The starting design is a 76-residue minibinder modelled against transcription elongation factor GreA from the Patescibacteria group.

Target sequence: MSDADYMSQEKFDELTEEMKHRETVTRKEVASQLEYAKSLGDLSENFEYHDAKDRQAANEKRVLELDALLKNAVIVESQQGGEAINIGTTFTATRDGKETTFQVVGSNEADPMTGKISNESPMGRAFIGAKSGDAVKVETPSGAIQYTVSTIL

Starting binder sequence: PIEVLLLFDPGLSKEVKKKYLKQAIEFLKEIAKKEKLSKDDKIDVDIIEEALEDVKDDKELFEEGEKVIKEIRKKQ

Modelled complex:
């Protein structure tokens, strides 16, 4: 499996701004909270100090996660046309006579309300590589569901 | 039309999943009106039942879904 994190340019920019905010503003805020808690001395309850430590740990963990995501990012734009479904492709598929529009996206952009399916989901993996007219089988614990790819937009 | 398989996307936030489950429960109510379920209907009911297990903390949503599933199961 590739280490690539597929995303739109818009998502990349969003995550970049989040990391910048966490590395500057949030980090300083937490440092100030820790310093204040320490200044209360032995007479204060320690839970405020521990809360600030927890917030620091969470922020630093998220910064590391964002750094890894952005270093492995592969920008994929929406695609029109093409012979086979790939990341970024919008297509229609039919199941039981009902046609639905889907788009394959990176896992950070999945949204069932708009038909955006993750490339890492069972459904997304099943459709990648399929062409118009292909039968695509998606295995579930309750049985297999079969779609037919109708149109690649 | 609703595609209940989208409930299995591992990247879904809890709030998005709950919102989509509300639509799925309305779909279950239409299935409950049928005299005989198709193979696909049975699979869809099972998918929704599995997804409801992830939202037990929302008592109202969980109970609404389970009530309709019970009704469907009784007819079968």
């Amino acid at each position: 499996m590739s280490d690539a994190d597929y995303m739109s340019q818009e998502k990349f920019d969003e995550l970049t701004e989040e990391m910048k905010h966490r590395e500057t503003v949030t980090r300083k805020e937490v440092a100030s909270q820790l310093e204040y808690a320490k200044s209360l001395g032995d007479l204060s309850e320690n839970f405020e100090y521990h809360d600030a430590k927890d917030r620091q740990a969470a922020n630093e963990k998220r910064v590391l996660e964002l750094d890894a995501l952005l270093k492995n990012a592969v920008i994929v734009e929406s695609q029109q046309g093409g012979e086979a479904i790939n990341i970024g492709t919008t297509f229609t598929a039919t199941r039981d006579g009902k046609e639905t529009t889907f788009q394959v996206v990176g896992s950070n952009e999945a949204d069932p309300m708009t038909g955006k399916i993750s490339n890492e989901s069972p459904m997304g993996r099943a459709f990648i590589g399929a062409k118009s007219g292909d039968a695509v089988k998606v295995e579930t614990p309750s049985g297999a569901i079969q779609y037919t790819v109708s149109t690649i937009l | 039309p609703i595609e209940v398989l989208l409930l299995f996307d591992p990247g879904l936030s809890k709030e998005v999943k709950k919102k989509y489950l509300k639509q799925a429960i309305e779909f279950l109510k239409e299935i409950a009106k049928k005299e005989k379920l198709s193979k696909d209907d049975k699979i869809d009911v099972d998918i929704i039942e599995e997804a409801l297990e992830d939202v037990k903390d929302d008592k109202e949503l969980f109970e609404e879904g389970e009530k309709v599933i019970k009704e469907i199961r009784k007819k079968q």

Near the binder's N-terminus, E3 forms a salt bridge with target R95, while L5 and L6 in helix 1 rest on hydrophobic target side chains. The following loop meets target S118 and S121, and helix 2 covers target P112 and M113. Helix 3 brings D40 and D44 to target R95 and sets I43 and D46 against the loop around target S142.

Every structure and effect reported here comes from computational prediction rather than measurement. Each design makes one binder mutation in the parent sequence, meaning the best design so far.

## Design 1: Y20E

What happens when Y20 in helix 2 becomes glutamate?

Result: Y20E is predicted to be very harmful. The tyrosine lies against target P112 and M113, whereas the mutant cannot be placed reliably. A charged side chain probably suits this nonpolar patch poorly.

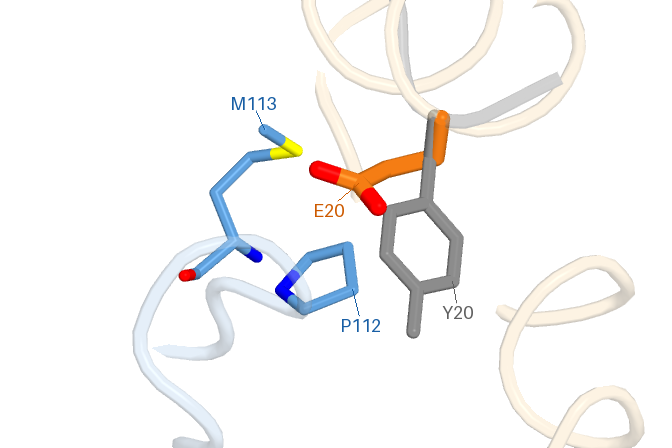
Y20E laid onto the earlier design's pose, with the old side chain gray, the new one orange, and target P112 and M113 blue. Throughout, dashed lines are the polar contacts of just the one model drawn; the text follows the consensus of the predictions, so the two can differ.

## Design 2: L5P

How does proline fare in place of L5 in helix 1?

Result: L5P is predicted to boost binding and joins the parent sequence. Leucine touches target V138 and I145; proline touches target R95 and I145. Binder I2 and E3 gain bonds to target K98, and binder F8 reaches target P141. Proline often fits the start of a helix and may settle this segment into a better position.

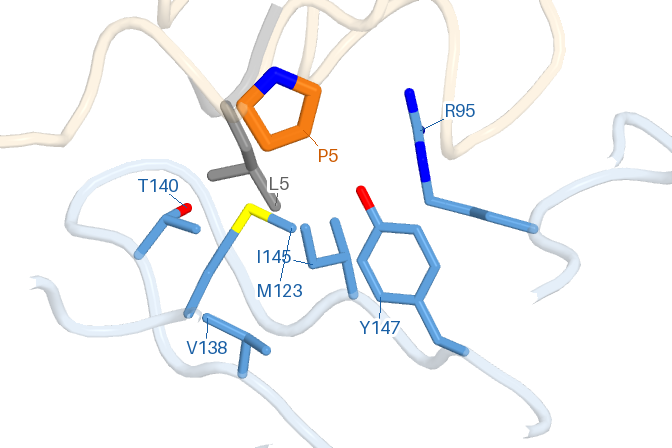
L5P with target R95, V138 and I145.

## Design 3: L6M

What does methionine do at L6, also in helix 1?

Result: L6M is predicted to be harmless, but it brings no gain and is not kept. Methionine retains leucine's contacts with target F102, P112, I117 and M123 and adds target G115. Either hydrophobic side chain seems to fill this site adequately.

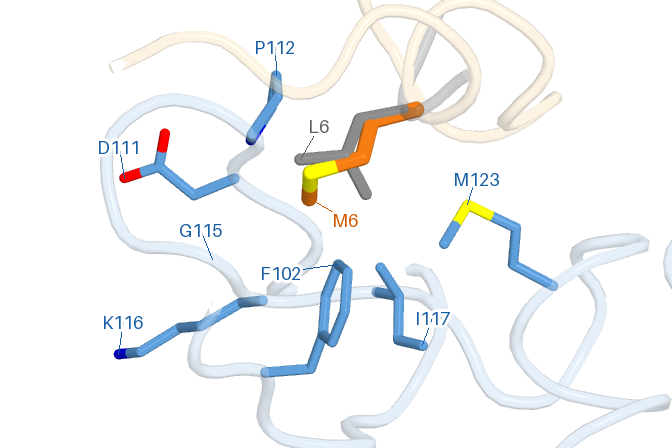
L6M among target F102, P112, G115, I117 and M123.

## Design 4: E3D

What follows from shortening E3 in the N-terminal loop to aspartate?

Result: Predicted binding is about the same, so E3 stays. Aspartate preserves the salt bridge to target R95 and the hydrogen bond to target Y147, but loses touch with target K98 and T100. The retained interactions may be the more important ones.

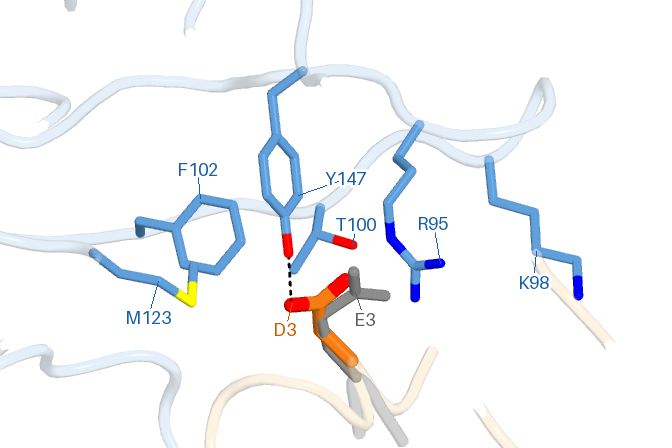
E3D with target R95, K98, T100 and Y147.

## Design 5: Y20L

How does leucine compare with Y20?

Result: Y20L is predicted to be neutral and is set aside. Like tyrosine, leucine rests on target P112 and M113. Together with Y20E, this suggests that the position needs nonpolar surface more than an aromatic ring or hydroxyl.

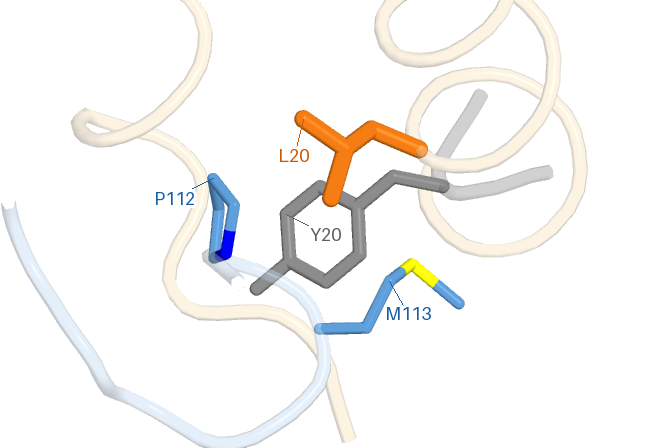
Y20L beside target P112 and M113.

## Design 6: E50V

What if E50 in helix 3 becomes valine?

Result: The mutation is predicted to diminish binding sharply, leaving no dependable model of the complex. E50 only grazes target P141, so its contacts do not explain the loss. One possibility is that valine, a poorer helix former, unsettles helix 3.

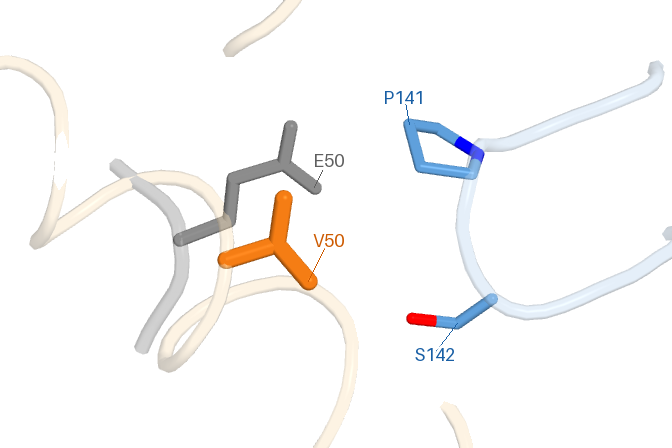
E50V with target P141 and S142.

## Design 7: I2Q

What is the effect of glutamine at I2 in the N-terminal loop?

Result: I2Q is predicted to be severely harmful. Isoleucine makes a backbone hydrogen bond to target K98, while the mutant's placement is uncertain. Glutamine could supply the same backbone bond, so that contact alone cannot account for the outcome.

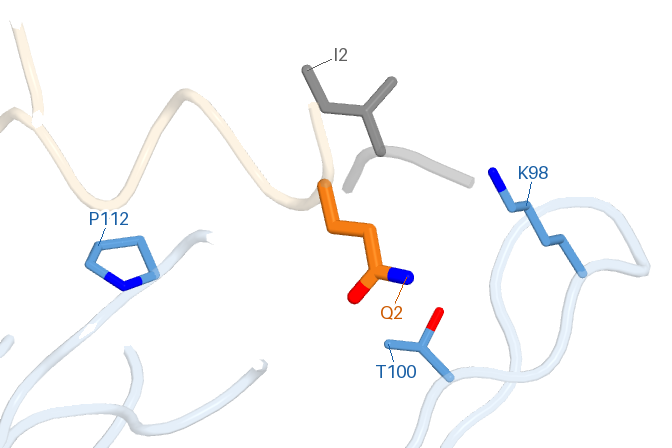
I2Q with target K98, T100 and P112.

## Design 8: V16K

How does the interface respond to lysine at V16 in helix 2?

Result: Predicted binding falls steeply. Valine sits against target P112, but lysine gives up that contact and only brushes target A110 and D111. A long, charged side chain is probably a poor substitute for compact nonpolar contact with the proline ring.

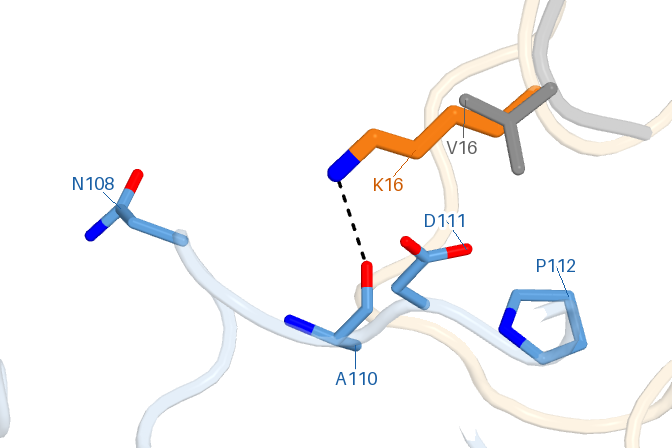
V16K near target A110, D111 and P112.

## Design 9: S38K

What happens when S38, in the loop before helix 3, becomes lysine?

Result: S38K is predicted to diminish binding greatly. Serine hydrogen-bonds to target D96, which lysine scarcely contacts despite its opposite charge. Among other shifts, binder E3 and P5 lose their hold on target R95, suggesting that the longer side chain disturbs the wider fit.

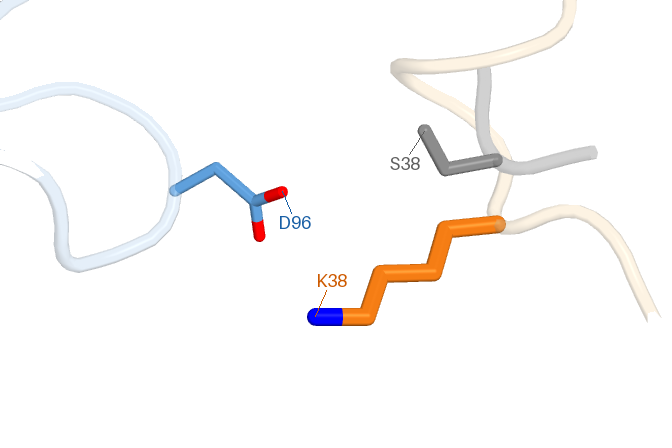
S38K beside target D96.

## Design 10: I43F

What does phenylalanine do in place of I43 in helix 3?

Result: A large loss of binding is predicted. Both side chains contact target S142, G143 and I145, but in the mutant, binder I2 and E3 lose their bonds to target K98, and binder P5 leaves target R95. The bulkier ring may push the binder out of position.

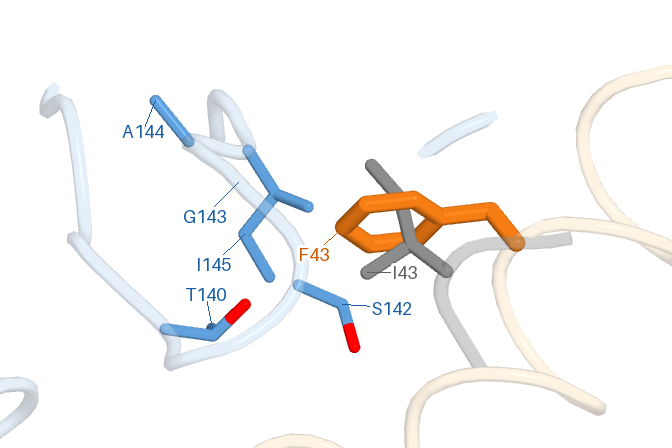
I43F with target S142, G143 and I145.

## Design 11: F8L

What does leucine do in place of F8 in helix 1?

Result: F8L is predicted to be helpful, and the parent sequence now carries L5P and F8L. Phenylalanine touches target T140 and P141, whereas leucine keeps only the T140 contact. Binder L6 also loses target I117. These losses do not explain the gain, though a smaller side chain may fit more easily beside the target's loop.

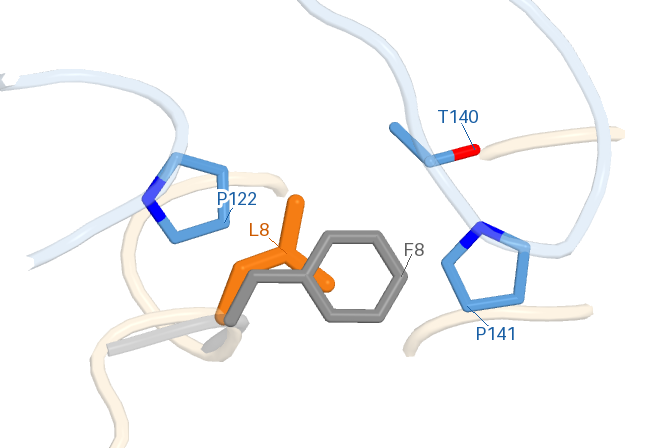
F8L with target P122, T140 and P141.

## Design 12: L6M

How does L6M fare now that L8 is present?

Result: The mutation is again predicted to be harmless, and the parent sequence is unchanged. Here leucine contacts target F102 and P112, and methionine extends this to target G115 and I117. Touching more residues need not improve predicted binding.

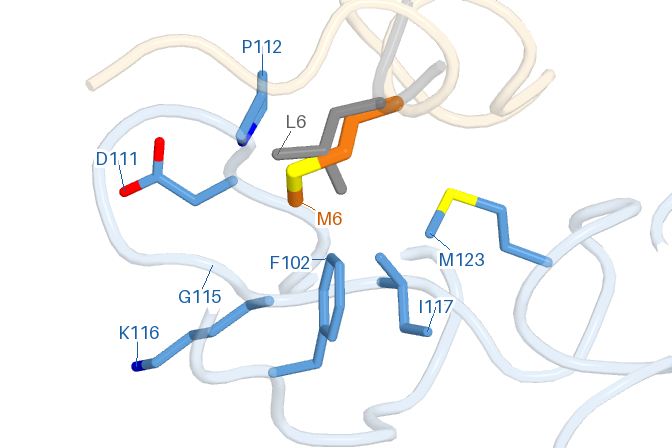
L6M among target F102, P112, G115 and I117.

## Design 13: E3D

What does E3D do in this parent sequence?

Result: Little change in binding is predicted, and glutamate is retained. Aspartate again holds target R95, F102 and Y147 while releasing target K98 and T100. Both acidic side chains appear long enough to serve here.

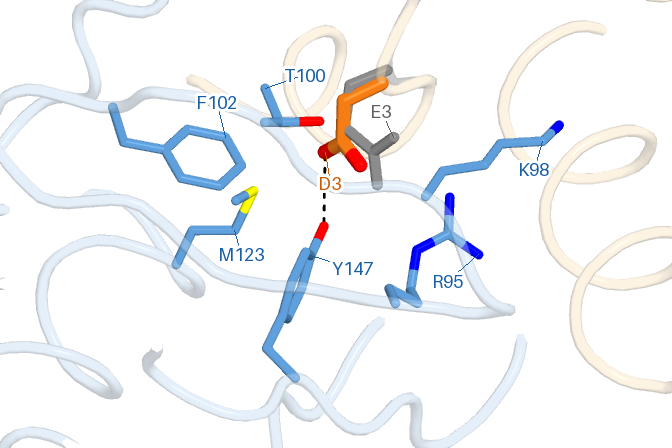
E3D with target R95, K98, F102 and Y147.

## Design 14: V16I

What if V16 grows by one carbon to isoleucine?

Result: V16I is predicted to be harmless but is not carried forward. Both residues lie against target P112. Set beside V16K, this points to a preference for a hydrophobic side chain, with some latitude in size.

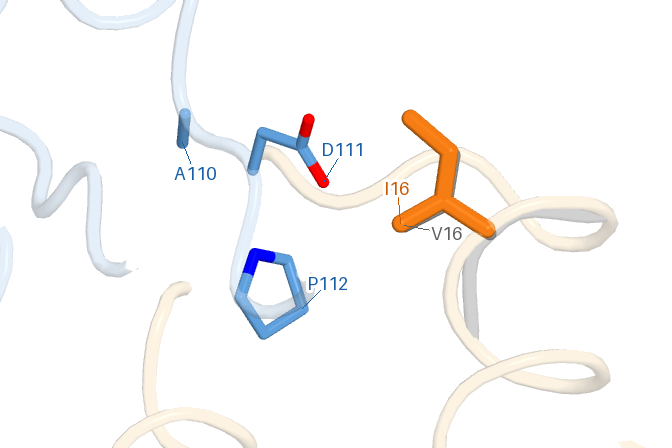
V16I near target A110, D111 and P112.

## Design 15: D44Q

What follows from replacing D44 in helix 3 with glutamine?

Result: D44Q is predicted to diminish binding. Aspartate forms a salt bridge with target R95, whereas neutral glutamine makes only glancing contact with target R95 and I145. Binder P5 and D40 also stop packing against that arginine. The missing charge pair is the likely cause.

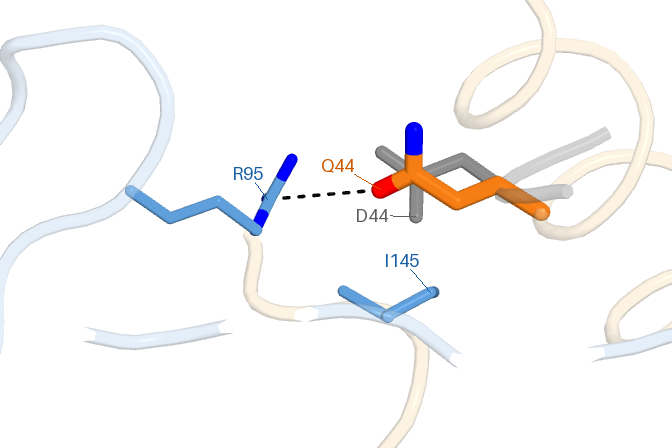
D44Q with target R95 and I145.

## Design 16: I2V

How does valine compare with I2?

Result: Binding is predicted to hold roughly steady, so I2 remains. The backbone hydrogen bond to target K98 persists. Given the outcome with glutamine, a branched nonpolar side chain may help position this end of the binder.

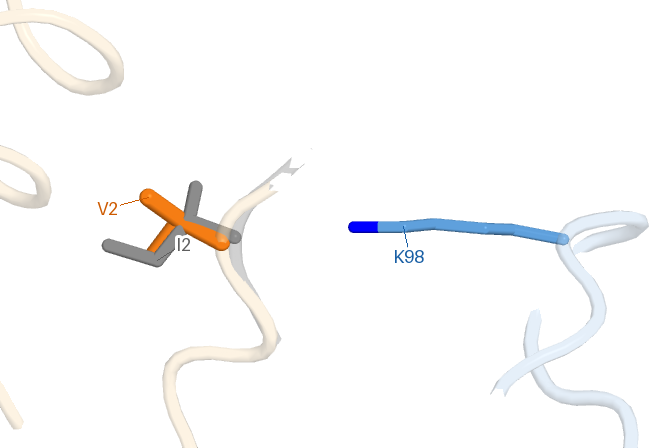
I2V beside target K98.

## Design 17: S38T

What is the effect of threonine at S38?

Result: S38T is predicted to be neutral and is not adopted. In this parent sequence serine only skims target D96, and threonine does likewise. The loop seems to accommodate a small hydroxyl-bearing residue much more readily than lysine.

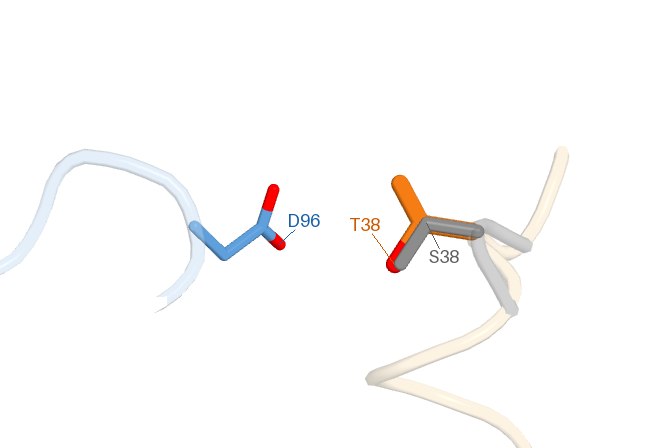
S38T beside target D96.

## Design 18: D44W

What happens when D44 becomes tryptophan?

Result: D44W is predicted to be very harmful. It removes the carboxylate that pairs with target R95, and no trustworthy binding arrangement emerges. Glutamine also lacks that charge, so tryptophan's bulk may explain the larger loss.

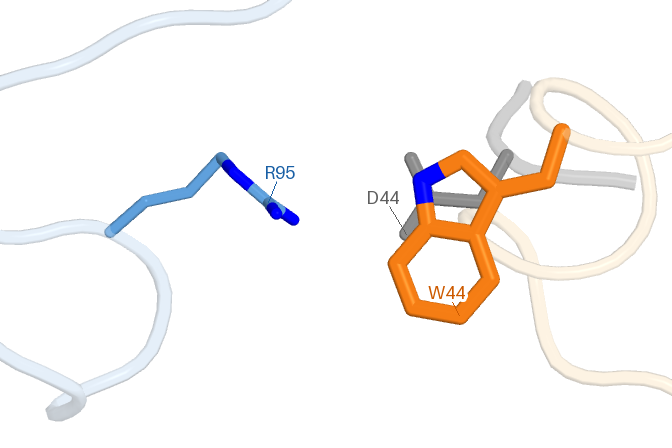
D44W with target R95.

## The overall best design

Design 11, carrying L5P and F8L, is the best overall. It is predicted to bind far better than the starting design, and its interface is modelled with confidence.

Final binder sequence: PIEVPLLLDPGLSKEVKKKYLKQAIEFLKEIAKKEKLSKDDKIDVDIIEEALEDVKDDKELFEEGEKVIKEIRKKQ

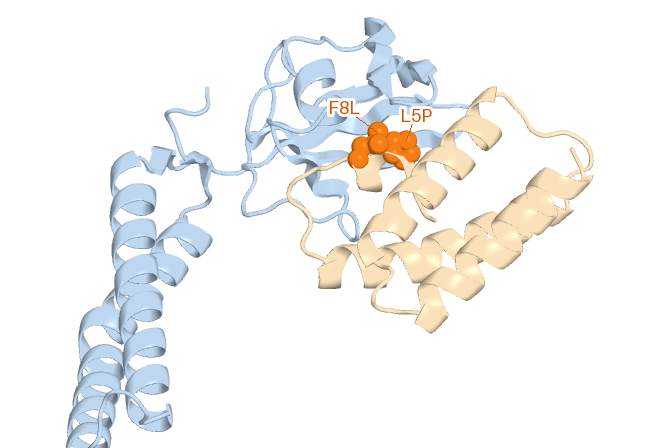
The final complex, with the target pale blue, the binder pale orange, and the side chains changed by L5P and F8L as orange spheres.

## What this target wants from a binder

The predictions favor acidic side chains around target R95, supplied by binder E3, D40 and D44. Position 3 accepts either glutamate or aspartate, both of which also hydrogen-bond to target Y147. At position 44, both uncharged replacements lower predicted binding. Binder D9 and D46 add hydrogen bonds to target S118 and S142, respectively, although no mutation tests them.

Around target P112 and M113, the predictions favor nonpolar contact: leucine or methionine at binder position 6, valine or isoleucine at 16, and tyrosine or leucine at 20. Along the target stretch from T140 to I145, they favor moderate size, with proline at binder position 5, leucine at 8 and isoleucine at 43. At the margins, binder position 2 does well with isoleucine or valine, and position 38 with serine or threonine.

The predictions argue against putting charge into the nonpolar patch, as in V16K and Y20E, or adding bulk, as in S38K, I43F and D44W. They also disfavor I2Q and E50V, so even a side chain with little direct contact should be changed with care.